# Tuning an antibody against a Vibrio aminotransferase

The target is a Vibrio aminotransferase class III-fold pyridoxal phosphate-dependent enzyme, possibly just one domain of it.

Target sequence: CGGYAVCFMHGPTFMGNPLACAVATASLELIEQGDWQQQTQQIEMLFSELLPKLEEYDLVKNTRWLGAIGVVETHRPVNMETIQALFVEHGVWIRPFGNLIYMMPPFISKPEDIEKLINAIDAALQRKDCFAS

Starting antibody Fv, numbered sequentially along each chain: VH: QVQLQQWGAGLLKPSETLSLTCAVYGGSINRAFLSWIRQPPGKGLEWIGEIINGGGTNYNPSLKSRVTISVDTSKNQFSLKLSSVTAADTAVYYCARTYYSSKGSQSHNWGQGTLVTVSS VL: DVVMTQSPLSLPVTPGEPASISCRSSQSLLLALSRNFLDWYLQKPGQSPQLLIYLASNRASGVPDRFSGSGSGTDFTLKISRVEAEDVGVYYCMQYLYYPYTFGQGTKVEIK

Backbone model:
């Protein structure tokens, strides 16, 4: 996380994680550019309405979002092989690692594109083999 | 409790610019969706557009070339400008704030409305 | 633009009796997790609109439980189980899934 890093969205657990820092740094660059704000407003609204419902799964520790970046945090780490295969089946580009499932849809995404992302995560949360025991 | 108060000139001539301001009390404008809606006399509601604090805007395509919504975070205010008005722009204009909590609950507040009349 | 069509446009009611207002959208408002992006507003005489129902079926804070919303996809209903005098005004449905956001024509509810 070099000197660009700010606090992770939800506390210090990820302050030393290089991959989480890289994601946080990229998010900051997008925010600072300004153009993303105009293009991401609907995506942020959709995340605001959709992600909290996933917290109904006991496996989900919390959900959070900033602009077009959405995060589902789970109590158990993902099973990378299984969950990535599921995401490929759903035709989505989602970056899971550890206990985190990051969504960074393109700024031009339509509601149906966001739906695909959410449906894929919803499907993964229903499958025990997508997560470590 | 969040309250919105709005103000601006209520009588305009054709070709002038409509300018309204909305102040938010009891709540921050940060990460809130800030919008303007209008209602021609005796008619229904028309969404004009919205802004998220920090600059993102979306406008009704029917008005896009003439509308600007902006935020003044230091005053906890946002504003509407609609250029080149005609009689068709006569309406009551409302500001509104929507805030989504991290648990998915929503807070919706509307201003009191401002009648703007564009003389023919 | 998504066209929102309300029925009826005028609804005279007797206090204590139920009332029902229909809203149909020209496109489905259903998205992931069974969420329908449809709100109901009430504009009482001389007042600005106030939110009654969000996401088709959730009552907003402070809204009496005599108000309920139902429906999915393209067909939605607002019900008032027992109309009270304070419920008069114009009811609007609004979709907020597709830009521009659009409202129905309004349903004027009044005591007959």
């Amino acid at each position: 996380c070099g000197g660009y890093a700010v606090c992770f969205m939800h506390g210090p657990t990820f302050m030393g994680n290089p991959l989480a820092c890289a994601v946080a740094t990229a998010s900051l660059e997008l925010i600072e550019q300004g153009d993303w704000q105009q293009q991401t407003q609907q995506i942020e609204m959709l995340f605001s309405e959709l992600l909290p419902k996933l917290e109904e799964y006991d496996l989900v520790k919390n959900t959070r979002w900033l602009g077009a970046i959405g995060v589902v945090e789970t109590h158990r780490p993902v099973n990378m092989e299984t969950i990535q295969a599921l995401f490929v089946e759903h035709g989505v580009w989602i970056r899971p690692f550890g206990n985190l499932i990051y969504m960074m849809p393109p700024f031009i995404s339509k509601p149906e594109d966001i739906e695909k992302l959410i449906n894929a995560i919803d499907a993964a949360l229903q499958r025990k083999d997508c997560f470590a025991s | 409790q969040v309250q919105l108060q709005q103000w601006g000139a209520g009588l305009l001539k054709p070709s002038e610019t409509l300018s309204l301001t909305c102040a938010v009390y009891g709540g921050s404008i940060n990460r809130a969706f800030l919008s303007w809606i209008r209602q021609p006399p005796g008619k229904g509601l028309e969404w004009i557009g919205e802004i998220i604090n920090g600059g993102g805007t979306n406008y009704n395509p029917s008005l896009k070339s003439r509308v600007t919504i902006s935020v003044d975070t230091s005053k906890n205010q946002f504003s509407l400008k609609l250029s080149s008005v005609t009689a068709a722009d006569t309406a009551v204009y409302y500001c509104a704030r929507t805030y989504y909590s991290s648990k998915g609950s929503q807070s919706h507040n509307w201003g009191q409305g401002t009648l703007v009349t564009v003389s023919s | 633009d998504v066209v929102m069509t309300q029925s009826p446009l005028s609804l005279p009611v007797t206090p204590g009796e139920p009332a029902s207002i229909s809203c149909r959208s020209s496109q489905s408002l259903l998205l992931a997790l069974s969420r329908n992006f449809l709100d109901w507003y009430l504009q009482k005489p001389g007042q600005s609109p106030q939110l009654l129902i969000y996401l088709a079926s959730n009552r907003a804070s402070g809204v009496p439980d005599r108000f309920s919303g139902s429906g999915s996809g393209t067909d939605f209903t607002l019900k008032i189980s027992r109309v009270e005098a304070e419920d008069v005004g114009v009811y609007y449905c609004m979709q907020y899934l597709y830009y521009p956001y659009t409202f129905g024509q309004g349903t004027k509810v009044e005591i007959k």

All structures and binding changes here are computed predictions, not lab measurements.

## 1. Heavy-chain Ser101 and Ser102

Q: For predicted binding, is heavy-chain Ser101 to Gly plus Ser102 to Asn an improvement or a regression?

A: Neither; it performs on par, so the starting design remains the incumbent. Both CDR-H3 positions graze target Trp65 before and after, suggesting that little depends on them. Position 102 gives up faint contacts with target Pro52 and Glu55, and heavy-chain Thr57 loses its backbone hydrogen bond to target Gln41, at no evident cost.

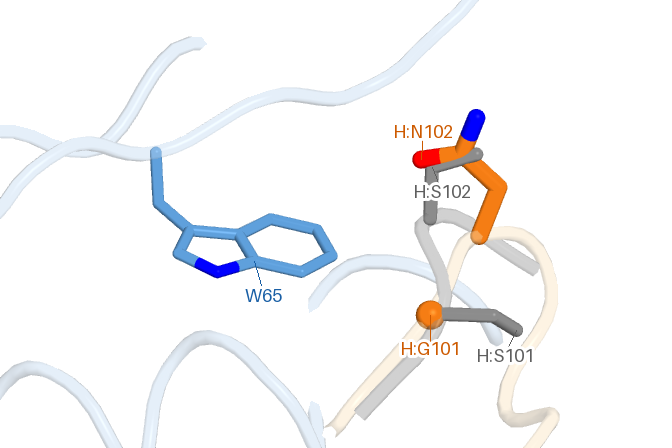
Heavy-chain Ser101 to Gly and Ser102 to Asn near target Trp65, with old side chains gray, new ones orange and target residues blue. Here and below, any dashes link polar atoms that lie close in one sampled model; the discussion ignores those that don't recur across predictions.

## 2. Heavy-chain Gly56 and light-chain Tyr96

Q: Would heavy-chain Gly56 to Arg with light-chain Tyr96 to Leu hurt the antibody's modelled grip?

A: Yes, severely, and the mutant has no reliable pose. In the incumbent, Tyr96 rests against target Met45 and hydrogen-bonds to Glu49, a bond leucine's side chain cannot make. Arginine also adds bulk where Gly56 skims target Gln37, Gln38 and Gln41. Either substitution could be responsible.

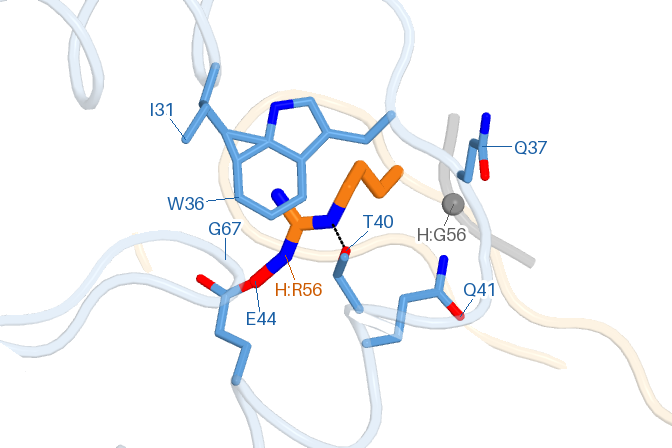
Heavy-chain Gly56 to Arg beside target Gln37, Thr40 and Gln41.

## 3. Heavy-chain Thr57 and light-chain Leu33

Q: Would you expect heavy-chain Thr57 to Phe and light-chain Leu33 to Arg to help engagement?

A: No, they should hinder it badly, with no dependable placement on the target. Leu33, in CDR-L1, nestles among target Leu50, Lys53, Leu54, Ile118 and Asp122. A charged side chain plausibly suits this largely greasy patch poorly, though phenylalanine may also disturb the loop where Thr57 bonds to target Gln41.

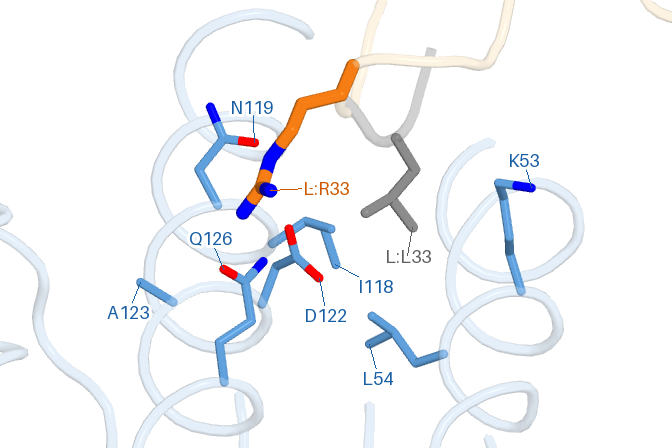
Light-chain Leu33 to Arg, overlaid on the earlier design's pose, near target Lys53, Leu54, Ile118 and Asp122.

## 4. Light-chain Leu31 and Tyr99

Q: Does predicted binding rise after light-chain Leu31 to Thr and Tyr99 to His?

A: No, it falls sharply, and the mutant's position is uncertain. Leu31 lies against target Pro111 and Glu115, and Tyr99 against target Gln42. Both replacements are smaller, so lost packing is a reasonable guess at either site.

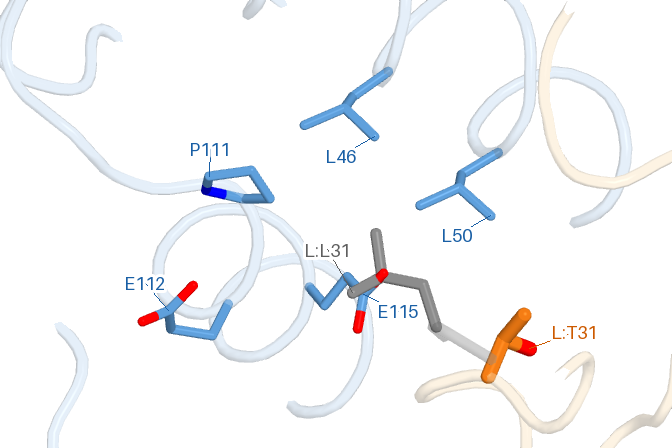
Light-chain Leu31 to Thr near target Pro111, Glu112 and Glu115.

## 5. Heavy-chain Gly56 and Thr57

Q: What is the expected effect of heavy-chain Gly56 to Lys with Thr57 to Ile?

A: They are expected to diminish binding. Lys56 gains a backbone hydrogen bond to target Gln41, while position 57 loses its own and makes no lasting contact. Across the interface, light-chain Ala32 slips off target Leu50. The antibody may sit less snugly, but mutant 1 sheds the Thr57 bond harmlessly, so that loss alone is a weak explanation.

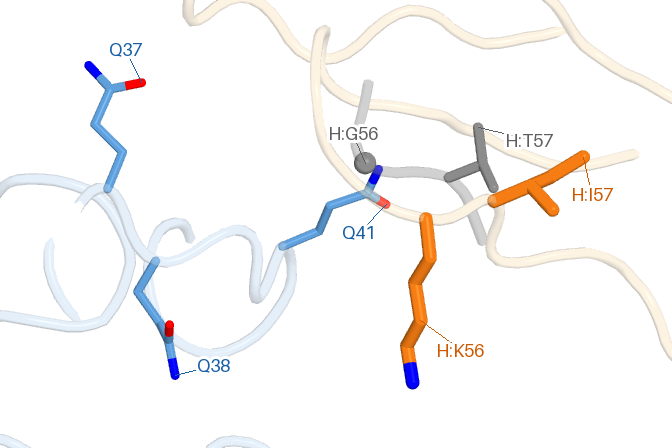
Heavy-chain Gly56 to Lys and Thr57 to Ile beside target Gln37, Gln38 and Gln41.

## 6. Light-chain Phe37 and Tyr99

Q: With light-chain Phe37 to Leu and Tyr99 to Trp, is the mutant predicted to bind more tightly than the incumbent?

A: No, far less tightly, and no convincing complex emerges. Phe37 covers target Met45, Leu46, Glu49 and Leu50 along a helix. Leucine keeps the hydrophobicity but lacks the broad ring, while tryptophan may be too large where Tyr99 meets target Gln42.

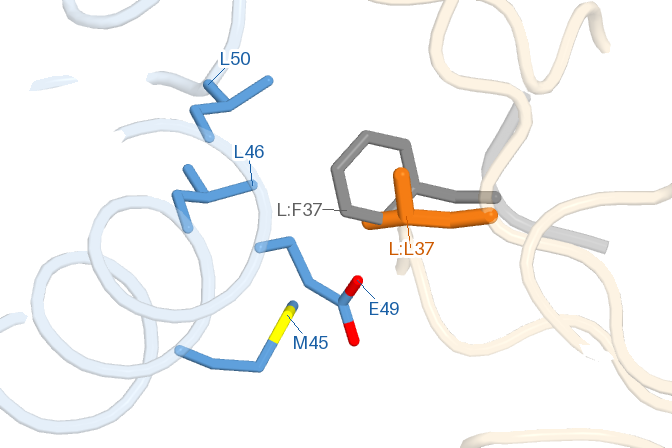
Light-chain Phe37 to Leu facing target Met45, Leu46, Glu49 and Leu50.

## 7. Heavy-chain Ser102 and light-chain Phe37

Q: Is heavy-chain Ser102 to Asn with light-chain Phe37 to Asn a predicted improvement or regression?

A: A large regression, without a trustworthy pose. Asn102 is tolerated in mutant 1, so suspicion falls on position 37. A small polar amide is probably a poor substitute for a ring lying across the target's methionine and leucines.

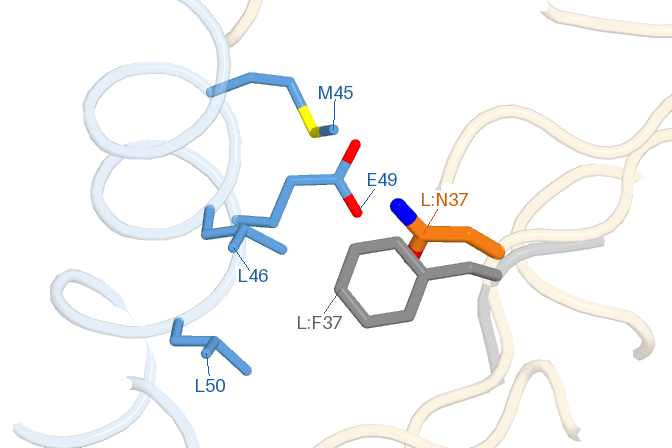
Light-chain Phe37 to Asn facing target Met45, Leu46, Glu49 and Leu50.

## 8. Heavy-chain Gly104 and light-chain Tyr101

Q: Would heavy-chain Gly104 to Leu with light-chain Tyr101 to Arg hurt the predicted grip?

A: No, they would improve it, and this mutant becomes the incumbent. Tyr101 only brushes target Met45, whereas arginine, a long hydrogen-bond donor, reaches target Gln42. Position 104 goes from grazing target Pro52 to no persistent contact, and heavy-chain Phe33 loses its packing against target Glu44. The new bond may help, but so might a CDR-H3 stiffened by losing a glycine.

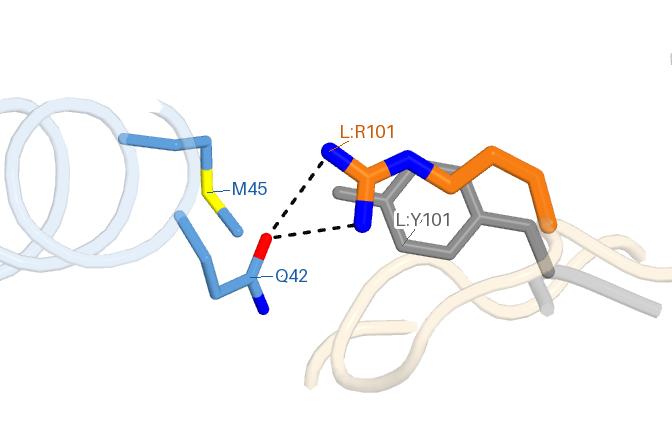
Light-chain Tyr101 to Arg near target Gln42 and Met45.

## 9. Heavy-chain Glu50 and light-chain Leu97

Q: Would you expect heavy-chain Glu50 to Ser and light-chain Leu97 to Tyr to aid engagement?

A: No, they should hinder it greatly, leaving the binding mode unresolved. Glu50 has only slight contact with target Gln41 in this incumbent. Leu97 does more, leaning on target Pro111 while its backbone hydrogen-bonds to Gln42. A bulkier ring could displace that backbone, though the serine may contribute too.

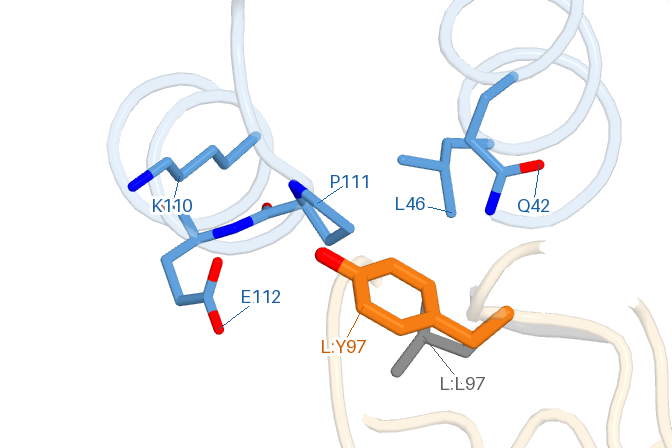
Light-chain Leu97 to Tyr, overlaid on the earlier design's pose, near target Gln42, Leu46 and Pro111.

## 10. Heavy-chain Gly56 and light-chain Phe37

Q: Does computed binding go up after heavy-chain Gly56 to Ala and light-chain Phe37 to Arg?

A: No, it drops steeply, and no credible pose is found. Arginine might in principle pair with target Glu49, but it puts a charge where Phe37 covers target Met45, Leu46 and Leu50. Losing the ring fits every Phe37 mutant so far, although every Gly56 mutant also fares poorly.

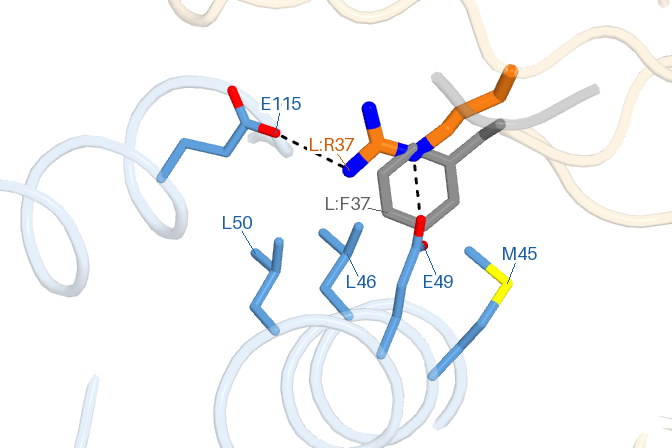
Light-chain Phe37 to Arg near target Met45, Leu46, Glu49 and Leu50.

## 11. Light-chain Ala32 and Leu97

Q: In short, what should light-chain Ala32 to Tyr with Leu97 to Met do to binding?

A: They are expected to diminish it greatly, and the complex cannot be placed with confidence. Ala32 tucks against target Leu50, Glu115 and Ile118, close enough for a backbone hydrogen bond to Glu115. Tyrosine probably lacks room there. Methionine is a milder change, but could still unsettle position 97's hold on target Gln42 and Pro111.

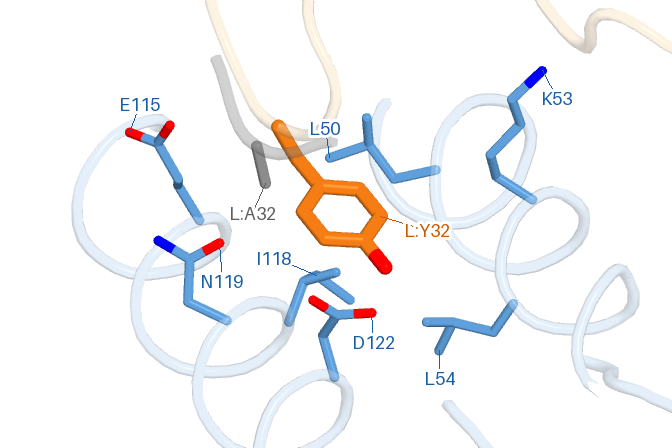
Light-chain Ala32 to Tyr among target Leu50, Glu115 and Ile118.

## 12. Heavy-chain Ser105 and Gln106

Q: Does heavy-chain Ser105 to Gly with Gln106 to Arg give tighter predicted binding than the incumbent?

A: Yes, tighter, making this the new incumbent. Gln106 hydrogen-bonds to target Glu49, and arginine turns that into a salt bridge. Matching the acid with a positive charge is the likeliest reason for the gain. Position 105 makes no sustained contact either way, though glycine could help the loop adjust.

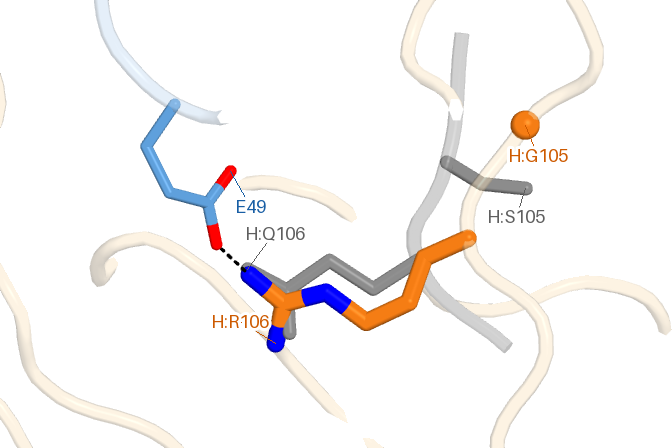
Heavy-chain Ser105 to Gly and Gln106 to Arg near target Glu49.

## 13. Heavy-chain Ile52 and light-chain Arg101

Q: Do heavy-chain Ile52 to Lys and light-chain Arg101 back to Tyr improve or worsen predicted binding?

A: Neither; the mutant is about level, and the incumbent stays. Lys52 keeps isoleucine's contact with target Gln41 and adds packing and a salt bridge at Glu44. Heavy-chain Phe33 regains target Glu44, and heavy-chain Ser102 settles against target Trp65. Arg101, by now only skimming target Gln42 and Met45, gives way to a tyrosine that skims Met45. The substitutions may offset each other, or both may matter little.

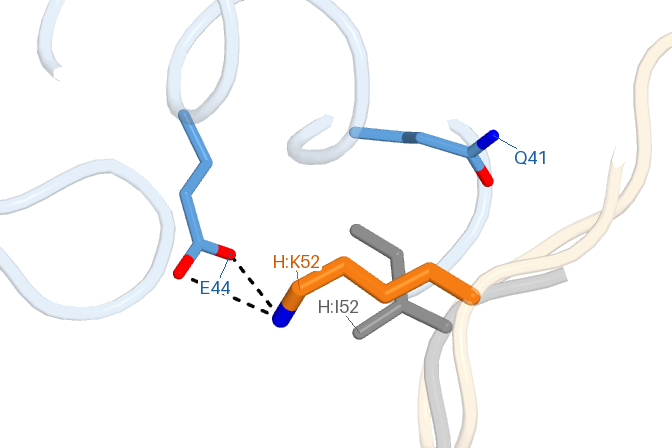
Heavy-chain Ile52 to Lys beside target Gln41 and Glu44.

## 14. Heavy-chain Arg106 and light-chain Leu97

Q: Would heavy-chain Arg106 back to Gln with light-chain Leu97 to Tyr hurt the modelled grip?

A: Yes, it would weaken drastically, with no reliable pose. Glutamine gives up the salt bridge to target Glu49, but earlier incumbents dock without it. Tyr97, shared with mutant 9, is the stronger suspect, perhaps through crowding near target Pro111.

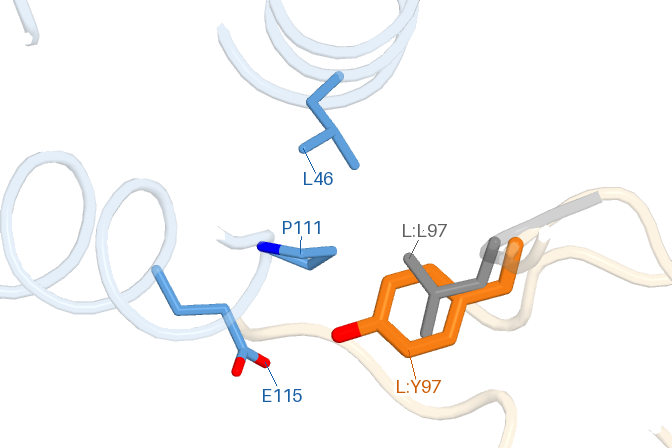
Light-chain Leu97 to Tyr near target Leu46, Pro111 and Glu115.

## What this target wants

Mutant 12 is the best design overall, carrying heavy-chain Gly104 to Leu, Ser105 to Gly and Gln106 to Arg, plus light-chain Tyr101 to Arg. It is predicted to bind better than the start, with moderate confidence in its interface.

Final sequence: VH: QVQLQQWGAGLLKPSETLSLTCAVYGGSINRAFLSWIRQPPGKGLEWIGEIINGGGTNYNPSLKSRVTISVDTSKNQFSLKLSSVTAADTAVYYCARTYYSSKLGRSHNWGQGTLVTVSS VL: DVVMTQSPLSLPVTPGEPASISCRSSQSLLLALSRNFLDWYLQKPGQSPQLLIYLASNRASGVPDRFSGSGSGTDFTLKISRVEAEDVGVYYCMQYLYYPRTFGQGTKVEIK

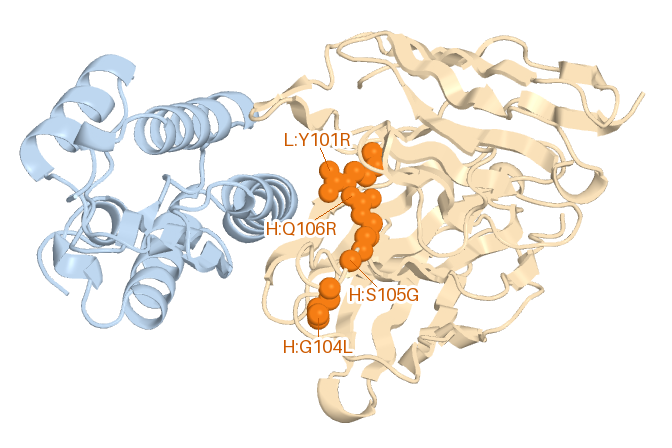
The final complex, with the target pale blue, the antibody pale orange and the side chains that differ from the start as orange spheres.

The predictions favor keeping the light chain's close-fitting core. That means aromatic Phe37 over target Met45, Leu46 and Leu50, small Ala32 against target Glu115 and Ile118, and leucines at 31, 33 and 97 on the patches around target Pro111 and Leu54. Light-chain Tyr96 supplies a hydrogen bond to target Glu49, and light-chain Tyr99 rests on target Gln42.

From the heavy chain, they favor positive charges facing the target's acids: Arg31 at Glu44, Lys103 at Glu55 and Arg106 at Glu49. An extra salt bridge is no guarantee, as heavy-chain Lys52 brings no net gain in its mutant. Heavy-chain positions 101, 102, 104 and 105 appear tolerant of change.

The predictions disfavor shrinking, enlarging or charging the light-chain core residues, and replacing heavy-chain Gly56 or Thr57. Because every substitution is tested with a partner, these single-position preferences remain inferences.